# An antibody Fv against a carrier domain-containing protein

The target is a carrier domain-containing protein from Gammaproteobacteria.

Target sequence: MVTSIEQTLLDMLRKHINDGRMLAVDTDFVSGLGLESIQVMEFIMEVEEQFDIAIDLDTLSNVRSVDGLAAVVAKATGGVS

Starting Fv, numbered sequentially along each chain: VH: QVQLQQPGAELVKPGASVKLSCKASGYTFTDADMHWVKQRPGRGLEWIGRIDPSDGETAYNEKFKSKATLTVDKPSSTAYMALSSLTSADSAVYYCARVDRYDNPGFDYWGQGTTLTVSS VL: QAVVTQESALTTSPGETVTLTCRSSTGAVTDGRGGNWVQEKPDHLFTGLIGGTSNRVPGVPARFSGSLIGDKAALTITGGQTEDEAIYFCALRYKNRVVFGGGTKLTVL

Predicted structure:
Amino acid sequence: MVTSIEQTLLDMLRKHINDGRMLAVDTDFVSGLGLESIQVMEFIMEVEEQFDIAIDLDTLSNVRSVDGLAAVVAKATGGVS
Amino acid sequence: QVQLQQPGAELVKPGASVKLSCKASGYTFTDADMHWVKQRPGRGLEWIGRIDPSDGETAYNEKFKSKATLTVDKPSSTAYMALSSLTSADSAVYYCARVDRYDNPGFDYWGQGTTLTVSS
Amino acid sequence: QAVVTQESALTTSPGETVTLTCRSSTGAVTDGRGGNWVQEKPDHLFTGLIGGTSNRVPGVPARFSGSLIGDKAALTITGGQTEDEAIYFCALRYKNRVVFGGGTKLTVL
Repeated sequence: MVTSIEQTLLDMLRKHINDGRMLAVDTDFVSGLGLESIQVMEFIMEVEEQFDIAIDLDTLSNVRSVDGLAAVVAKATGGVS
Repeated sequence: QVQLQQPGAELVKPGASVKLSCKASGYTFTDADMHWVKQRPGRGLEWIGRIDPSDGETAYNEKFKSKATLTVDKPSSTAYMALSSLTSADSAVYYCARVDRYDNPGFDYWGQGTTLTVSS
Repeated sequence: QAVVTQESALTTSPGETVTLTCRSSTGAVTDGRGGNWVQEKPDHLFTGLIGGTSNRVPGVPARFSGSLIGDKAALTITGGQTEDEAIYFCALRYKNRVVFGGGTKLTVL
């Protein structure tokens, strides 16, 4: 079951990619979706702005997919979004 | 059924400390953050802070950083808030409220509150 | 410091639609900042209504809806009931902090 944070991130990612493909929460941004590192960074910056959070570099290095990013967002917000 | 059980009342003297409890049931304790809220008559709600039971990580309202300490006991599914150096300004009703990280991103369930009276 | 502002009191009648608002002193309320709504009934009975901007807590009647209207979060009660007489708080998140509004006392006559 997709969480509400995961759904928001999927919607944002879909708009960011803007090519109509079906997205899953566990698809690796780079190896699965073929995104460049700069595209992933831009998406994460968009997420930081949307949720008013700052993701530190150590945490960022381990984020590979929407479900992983959703966990980071949930942690940073205390689930209050 | 999600429940957050709090003692109804605590009576303490100025200068003392108190540890308020919030026993959770009906969900996986580590899946949600526990928030603490202060209510005084006519002063609305003040957010005190939150704790993630999975790793003990906390965040506090700056106003309460030197007053409140949040902890959890995972085996008993109980969250605690210790209040130190009590004064009459600490007399209030204190609530625990949960926020589920995975499904319902609001303050969906609340304890009934503990009325703390600080009196000589 | 961020201030969250709500109407202090509103009056409605059974069957009418009423909208409560929640304003941030720091700018527009967005989906990522909240719009969380909580109901307080007599004897300190608190229940969650809305999480995020529009996510209704399971079991909350469908007449309660959350949204963004302009730069504010809003709680709309469509076809209000006498049991909806209560105090309604909104909560907004700023970084790792949460700020509650002052609460709106809703009277249903």

All structures and binding effects described here come from computed models of the complex, not from measurement.

## CDR-H3 and CDR-L1

The first variant is VH Y102->R, in CDR-H3, where the tyrosine rests against target T3. The swap is predicted to make the Fv bind far better, and this variant becomes the template. Arginine only grazes T3, while VL R33 gains a hydrogen bond to the backbone of target Q50. These contacts hardly explain so large a gain, though added positive charge may suit this acidic target.

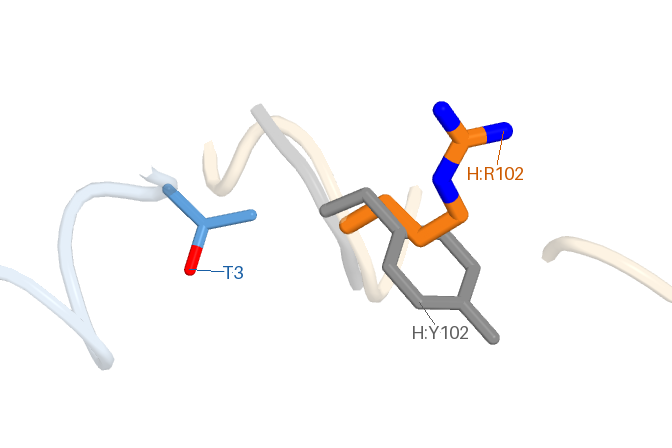
VH Y102->R near target T3, with the old side chain in gray, the new one in orange and the target in blue. Here and below, any dashes link polar atoms that lie close in one sampled model; the description keeps to bonds found in a majority of the models.

VL D31->K replaces a CDR-L1 aspartate whose backbone hydrogen-bonds to target Q50. The variant is predicted to be affinity-enhancing and becomes the template. Lysine keeps that bond and reaches target T8. VH H35 gains a hydrogen bond to the target's G78 backbone, and VL R33 a main-chain bond with target S81. Removing a negative charge near an acidic surface probably helps.

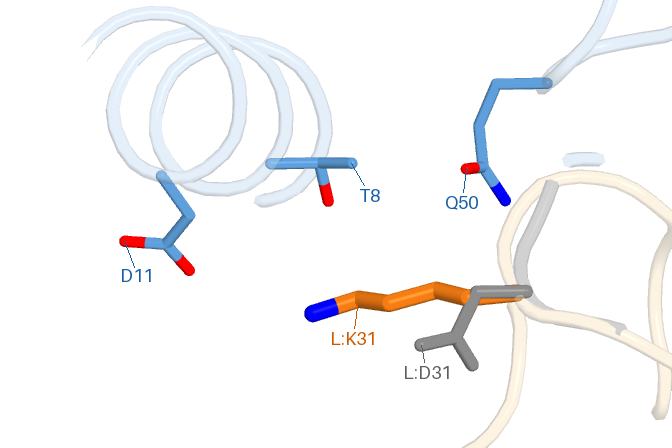
VL D31->K with target T8, D11 and Q50.

VL R33->N alters an arginine that hydrogen-bonds to the backbone of target E49, Q50 and S81, forms a salt bridge with E49 and lies against D52. With the swap in place, predicted binding falls sharply. Asparagine merely brushes S81, and VH contacts with target G78 also disappear. It probably lacks the reach and charge to span this acidic patch, so the template keeps arginine.

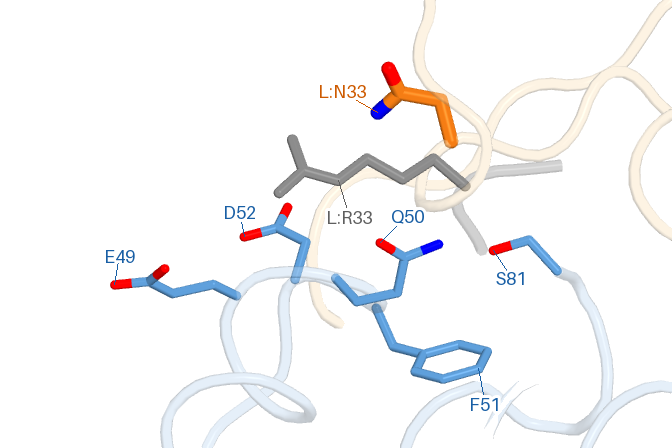
VL R33->N with target E49, Q50, D52 and S81.

## Around the target's tail and helix ends

VH F107->Q changes a CDR-H3 phenylalanine that sits against V80 in the target's C-terminal tail. The Fv is predicted to bind far worse, and the swap is dropped. The variant cannot be placed reliably on the target, so its contacts are unknown. A polar amide is plausibly a poor substitute for a ring that shelters valine.

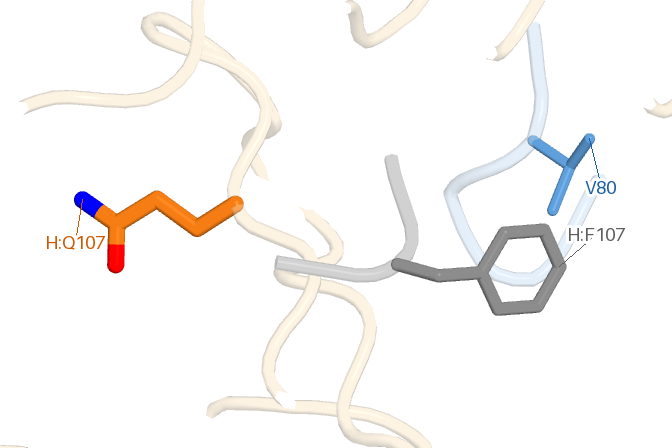
VH F107->Q near target V80, with the variant laid onto the template's pose.

VL K31->T revisits the lysine that touches target T8 and bonds through its backbone to Q50. The variant is predicted to be affinity-preserving, and lysine stays. Threonine retains the backbone bond but loses T8. The earlier gain therefore seems to owe more to removing aspartate than to lysine's charge or reach.

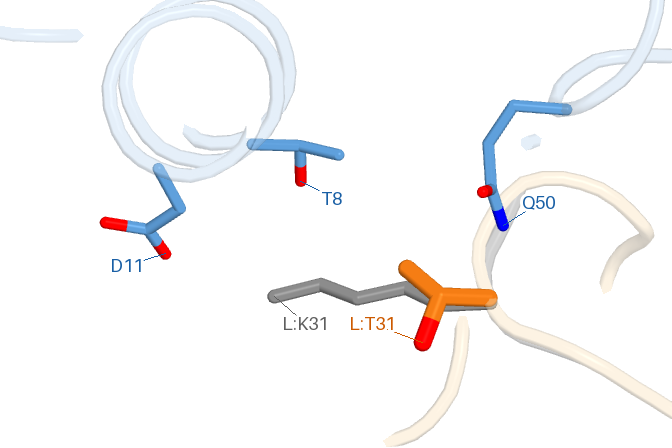
VL K31->T with target T8, D11 and Q50.

VH D52->I replaces a CDR-H2 aspartate that forms a salt bridge with target K75. With isoleucine in place, computed binding falls steeply, and the template is unchanged. The new side chain touches K75 but cannot balance its charge. VH D33, H35 and R50 also lose contacts with target G78 or A76, suggesting that the salt bridge helps seat the surrounding loops.

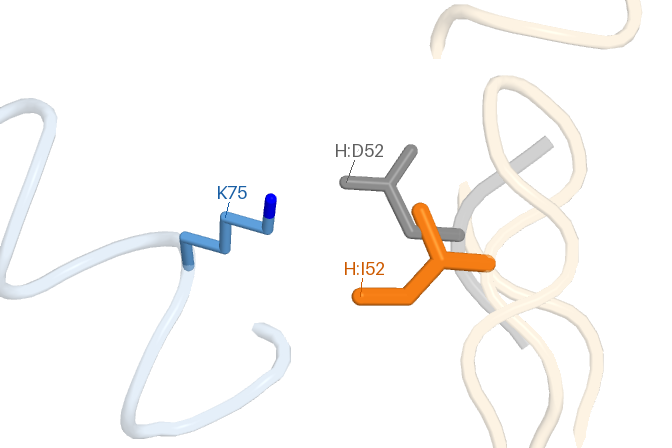
VH D52->I beside target K75.

VH N104->S shortens a CDR-H3 residue that touches target I5 and hydrogen-bonds to S81. The Fv is predicted to bind about as well as before, and asparagine is retained. Serine gives up those contacts and lies against target G79 instead. Either small polar residue apparently serves here.

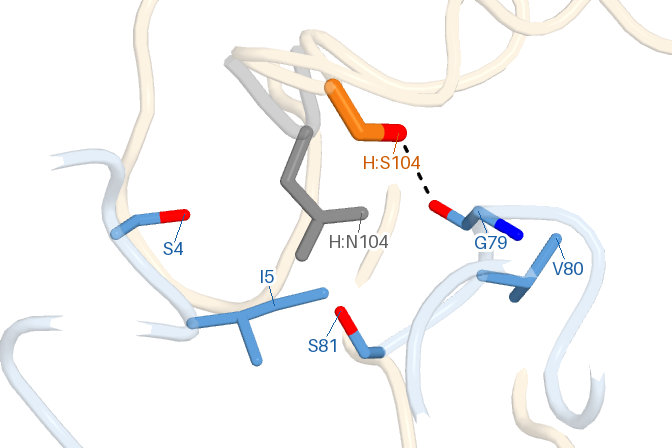
VH N104->S with target I5, G79 and S81.

VL Y94->D changes a CDR-L3 tyrosine in glancing contact with target D52. The variant is predicted to be affinity-lowering and is set aside. It puts a carboxylate close to that of D52, while VL K95 loses its backbone bond to D52 and VL R33 its salt bridge with target E49. Repulsion between like charges is the likely cause.

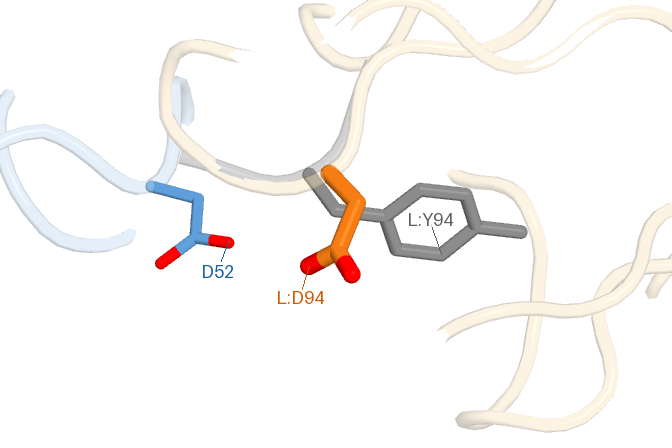
VL Y94->D beside target D52.

## CDR-H1 and the CDR3 loops

VH D33->F replaces a CDR-H1 aspartate that lies against target G78. With phenylalanine in place, predicted binding rises, and the variant becomes the template. The ring spreads across target A74, K75, G78 and G79, where the last helix gives way to the tail. Glycines leave the backbone exposed, which probably suits a broad, flat side chain. The gain comes even though VH R101 leaves A74 and VL R33 loses its salt bridge with target E49.

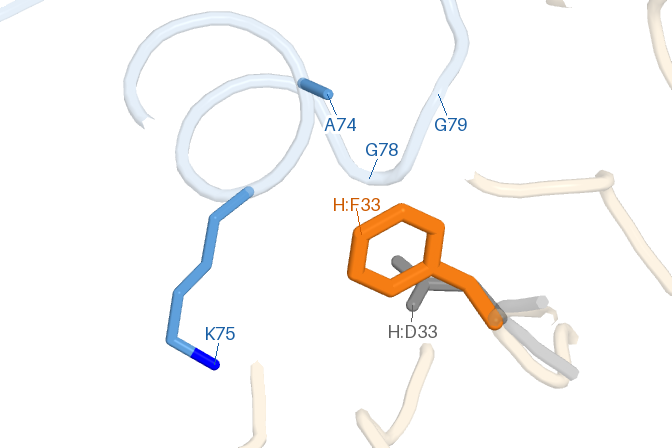
VH D33->F with target A74, K75, G78 and G79.

VL V98->I enlarges a CDR-L3 valine that touches target V80. The swap is predicted to make no real difference to binding, so valine remains. Isoleucine meets the same residue, and its extra carbon seems to be accommodated without adding anything useful.

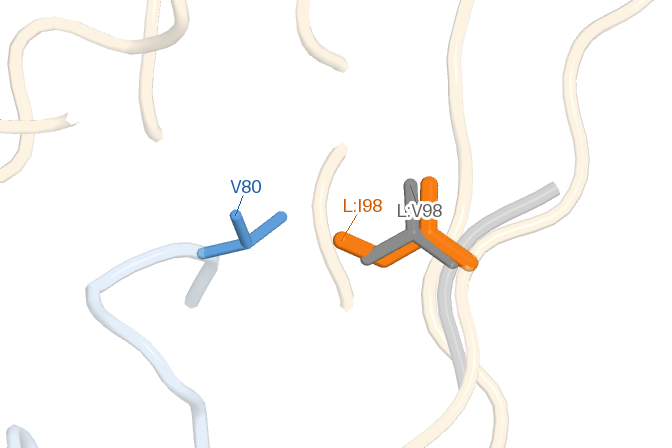
VL V98->I beside target V80.

VH P105->V changes a CDR-H3 proline with no persistent target contact. The variant is predicted to be affinity-preserving and is not carried forward. Valine likewise stays clear of the target, although VH V99 and N104 gain contacts with target V80 and S81, respectively. The loop appears able to adjust at little cost.

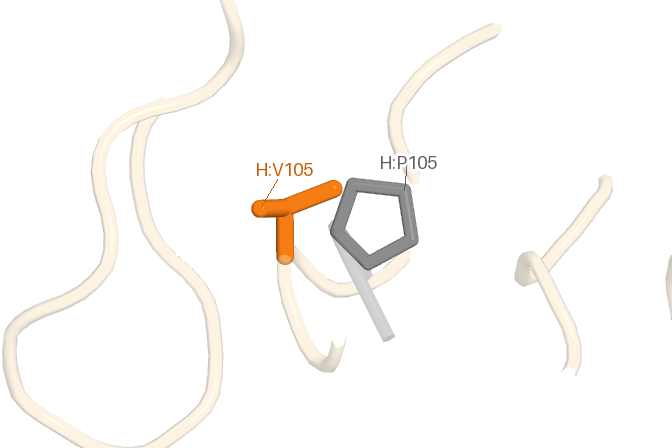
VH P105->V, with no target residue close enough to be drawn.

## Along target residues 51–53 and 74–80

VH R50->T replaces a CDR-H2 arginine that hydrogen-bonds to the backbone of target A76 and lies against G78. With threonine in place, predicted binding drops sharply, so arginine stays. Threonine scarcely reaches G78, the A76 bond is gone, and CDR-L1 loses contacts with target T8, Q50 and S81. Carbonyls at a helix end welcome a positive hydrogen-bond donor, and this one probably helps orient the whole Fv.

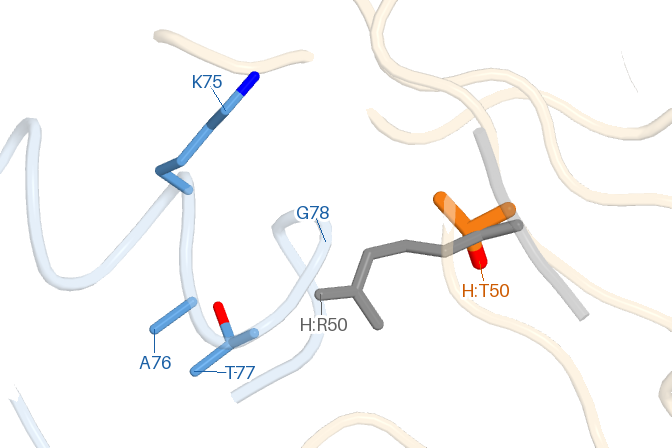
VH R50->T with target A76, T77 and G78.

VL Y94->I returns to the tyrosine that skims target D52. The Fv is predicted to bind much as before, and the template keeps tyrosine. Isoleucine makes no lasting target contact, VL K95 loses its backbone bond and salt bridge to D52, and VH N104 picks up target I5. The ring thus looks dispensable, which supports charge as the reason for aspartate's penalty here.

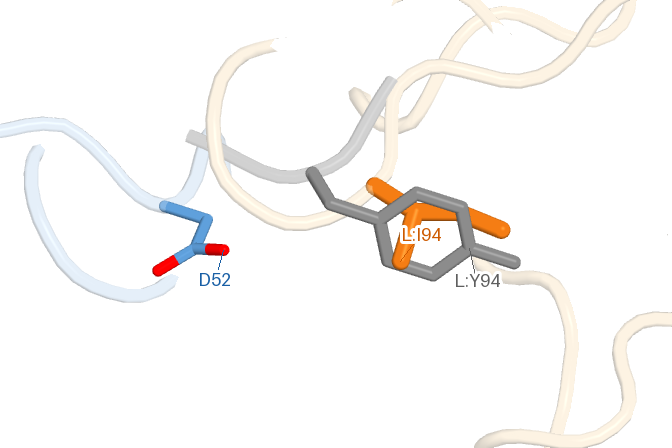
VL Y94->I near target D52.

VL R93->S shortens a CDR-L3 arginine that hydrogen-bonds to the backbone of target F51 and V80 and rests against T77 and V80. The variant is predicted to be strongly affinity-lowering and is discarded. Serine keeps the V80 contacts but loses F51 and T77. Arginine's length probably matters because it engages the tail and a separate stretch of the target at once.

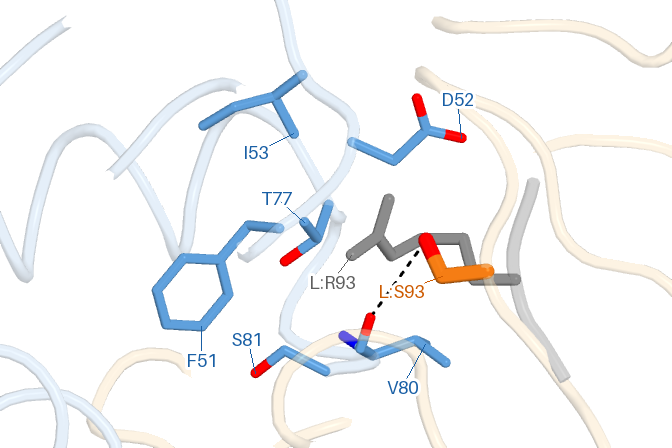
VL R93->S with target F51, T77 and V80.

VH F33->L replaces the ring covering target A74, K75, G78 and G79. With leucine in place, computed binding falls, and phenylalanine is kept. Leucine touches only G78, and VH R50 loses its bond to the target's A76 backbone. Hydrophobicity alone seems insufficient without the ring's breadth.

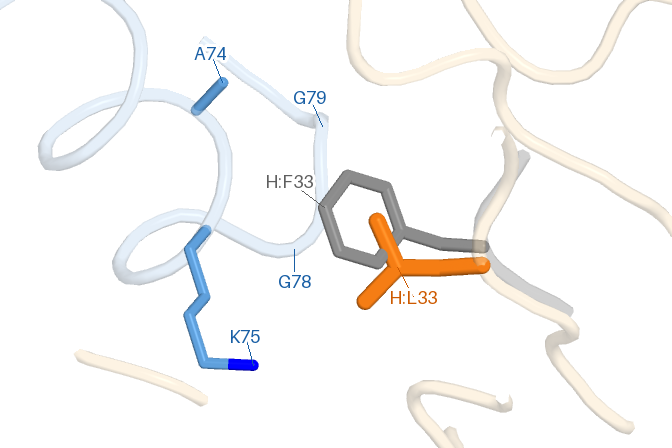
VH F33->L with target A74, K75, G78 and G79.

## The assembled interface

The best design carries VH Y102->R + VH D33->F + VL D31->K. It is predicted to bind far better than the starting Fv, with a confidently modelled interface.

Final sequence: VH: QVQLQQPGAELVKPGASVKLSCKASGYTFTDAFMHWVKQRPGRGLEWIGRIDPSDGETAYNEKFKSKATLTVDKPSSTAYMALSSLTSADSAVYYCARVDRRDNPGFDYWGQGTTLTVSS VL: QAVVTQESALTTSPGETVTLTCRSSTGAVTKGRGGNWVQEKPDHLFTGLIGGTSNRVPGVPARFSGSLIGDKAALTITGGQTEDEAIYFCALRYKNRVVFGGGTKLTVL

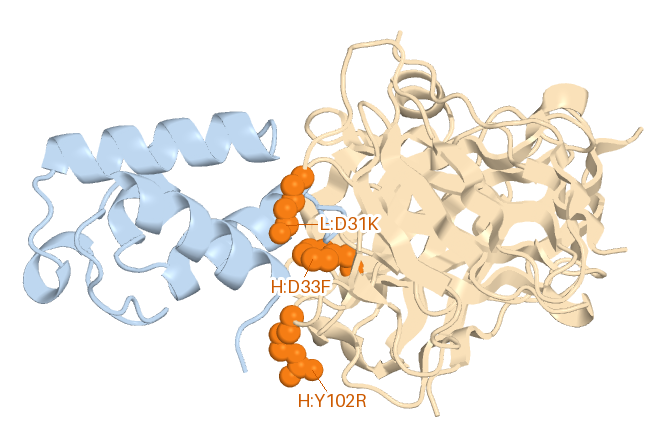
The final complex, with the target in pale blue, the Fv in pale orange and the changed side chains as orange spheres.

The predictions favor a binder that grips the end of the target's last helix and its tail, A74 to S81, together with the neighboring stretch from E49 to D52. Arginines at VH 50, VL 33 and VL 93 carry much of this interface, reaching target backbone that shorter polar residues miss. Target K75 calls for aspartate at VH 52, accompanied by VH D55 and E57. Phenylalanine is favored at VH 33, over target G78 and G79, and at VH 107, against target V80. Arginine is much preferred to tyrosine at VH 102, although the reason is uncertain.

The models tolerate the swaps tried at VH 104, VH 105 and VL 98, as well as threonine at VL 31 and isoleucine at VL 94. They disfavor aspartate at VL 31 or VL 94, shortening the anchoring arginines, removing the VH 52 charge, and trading either phenylalanine for the smaller residues tried.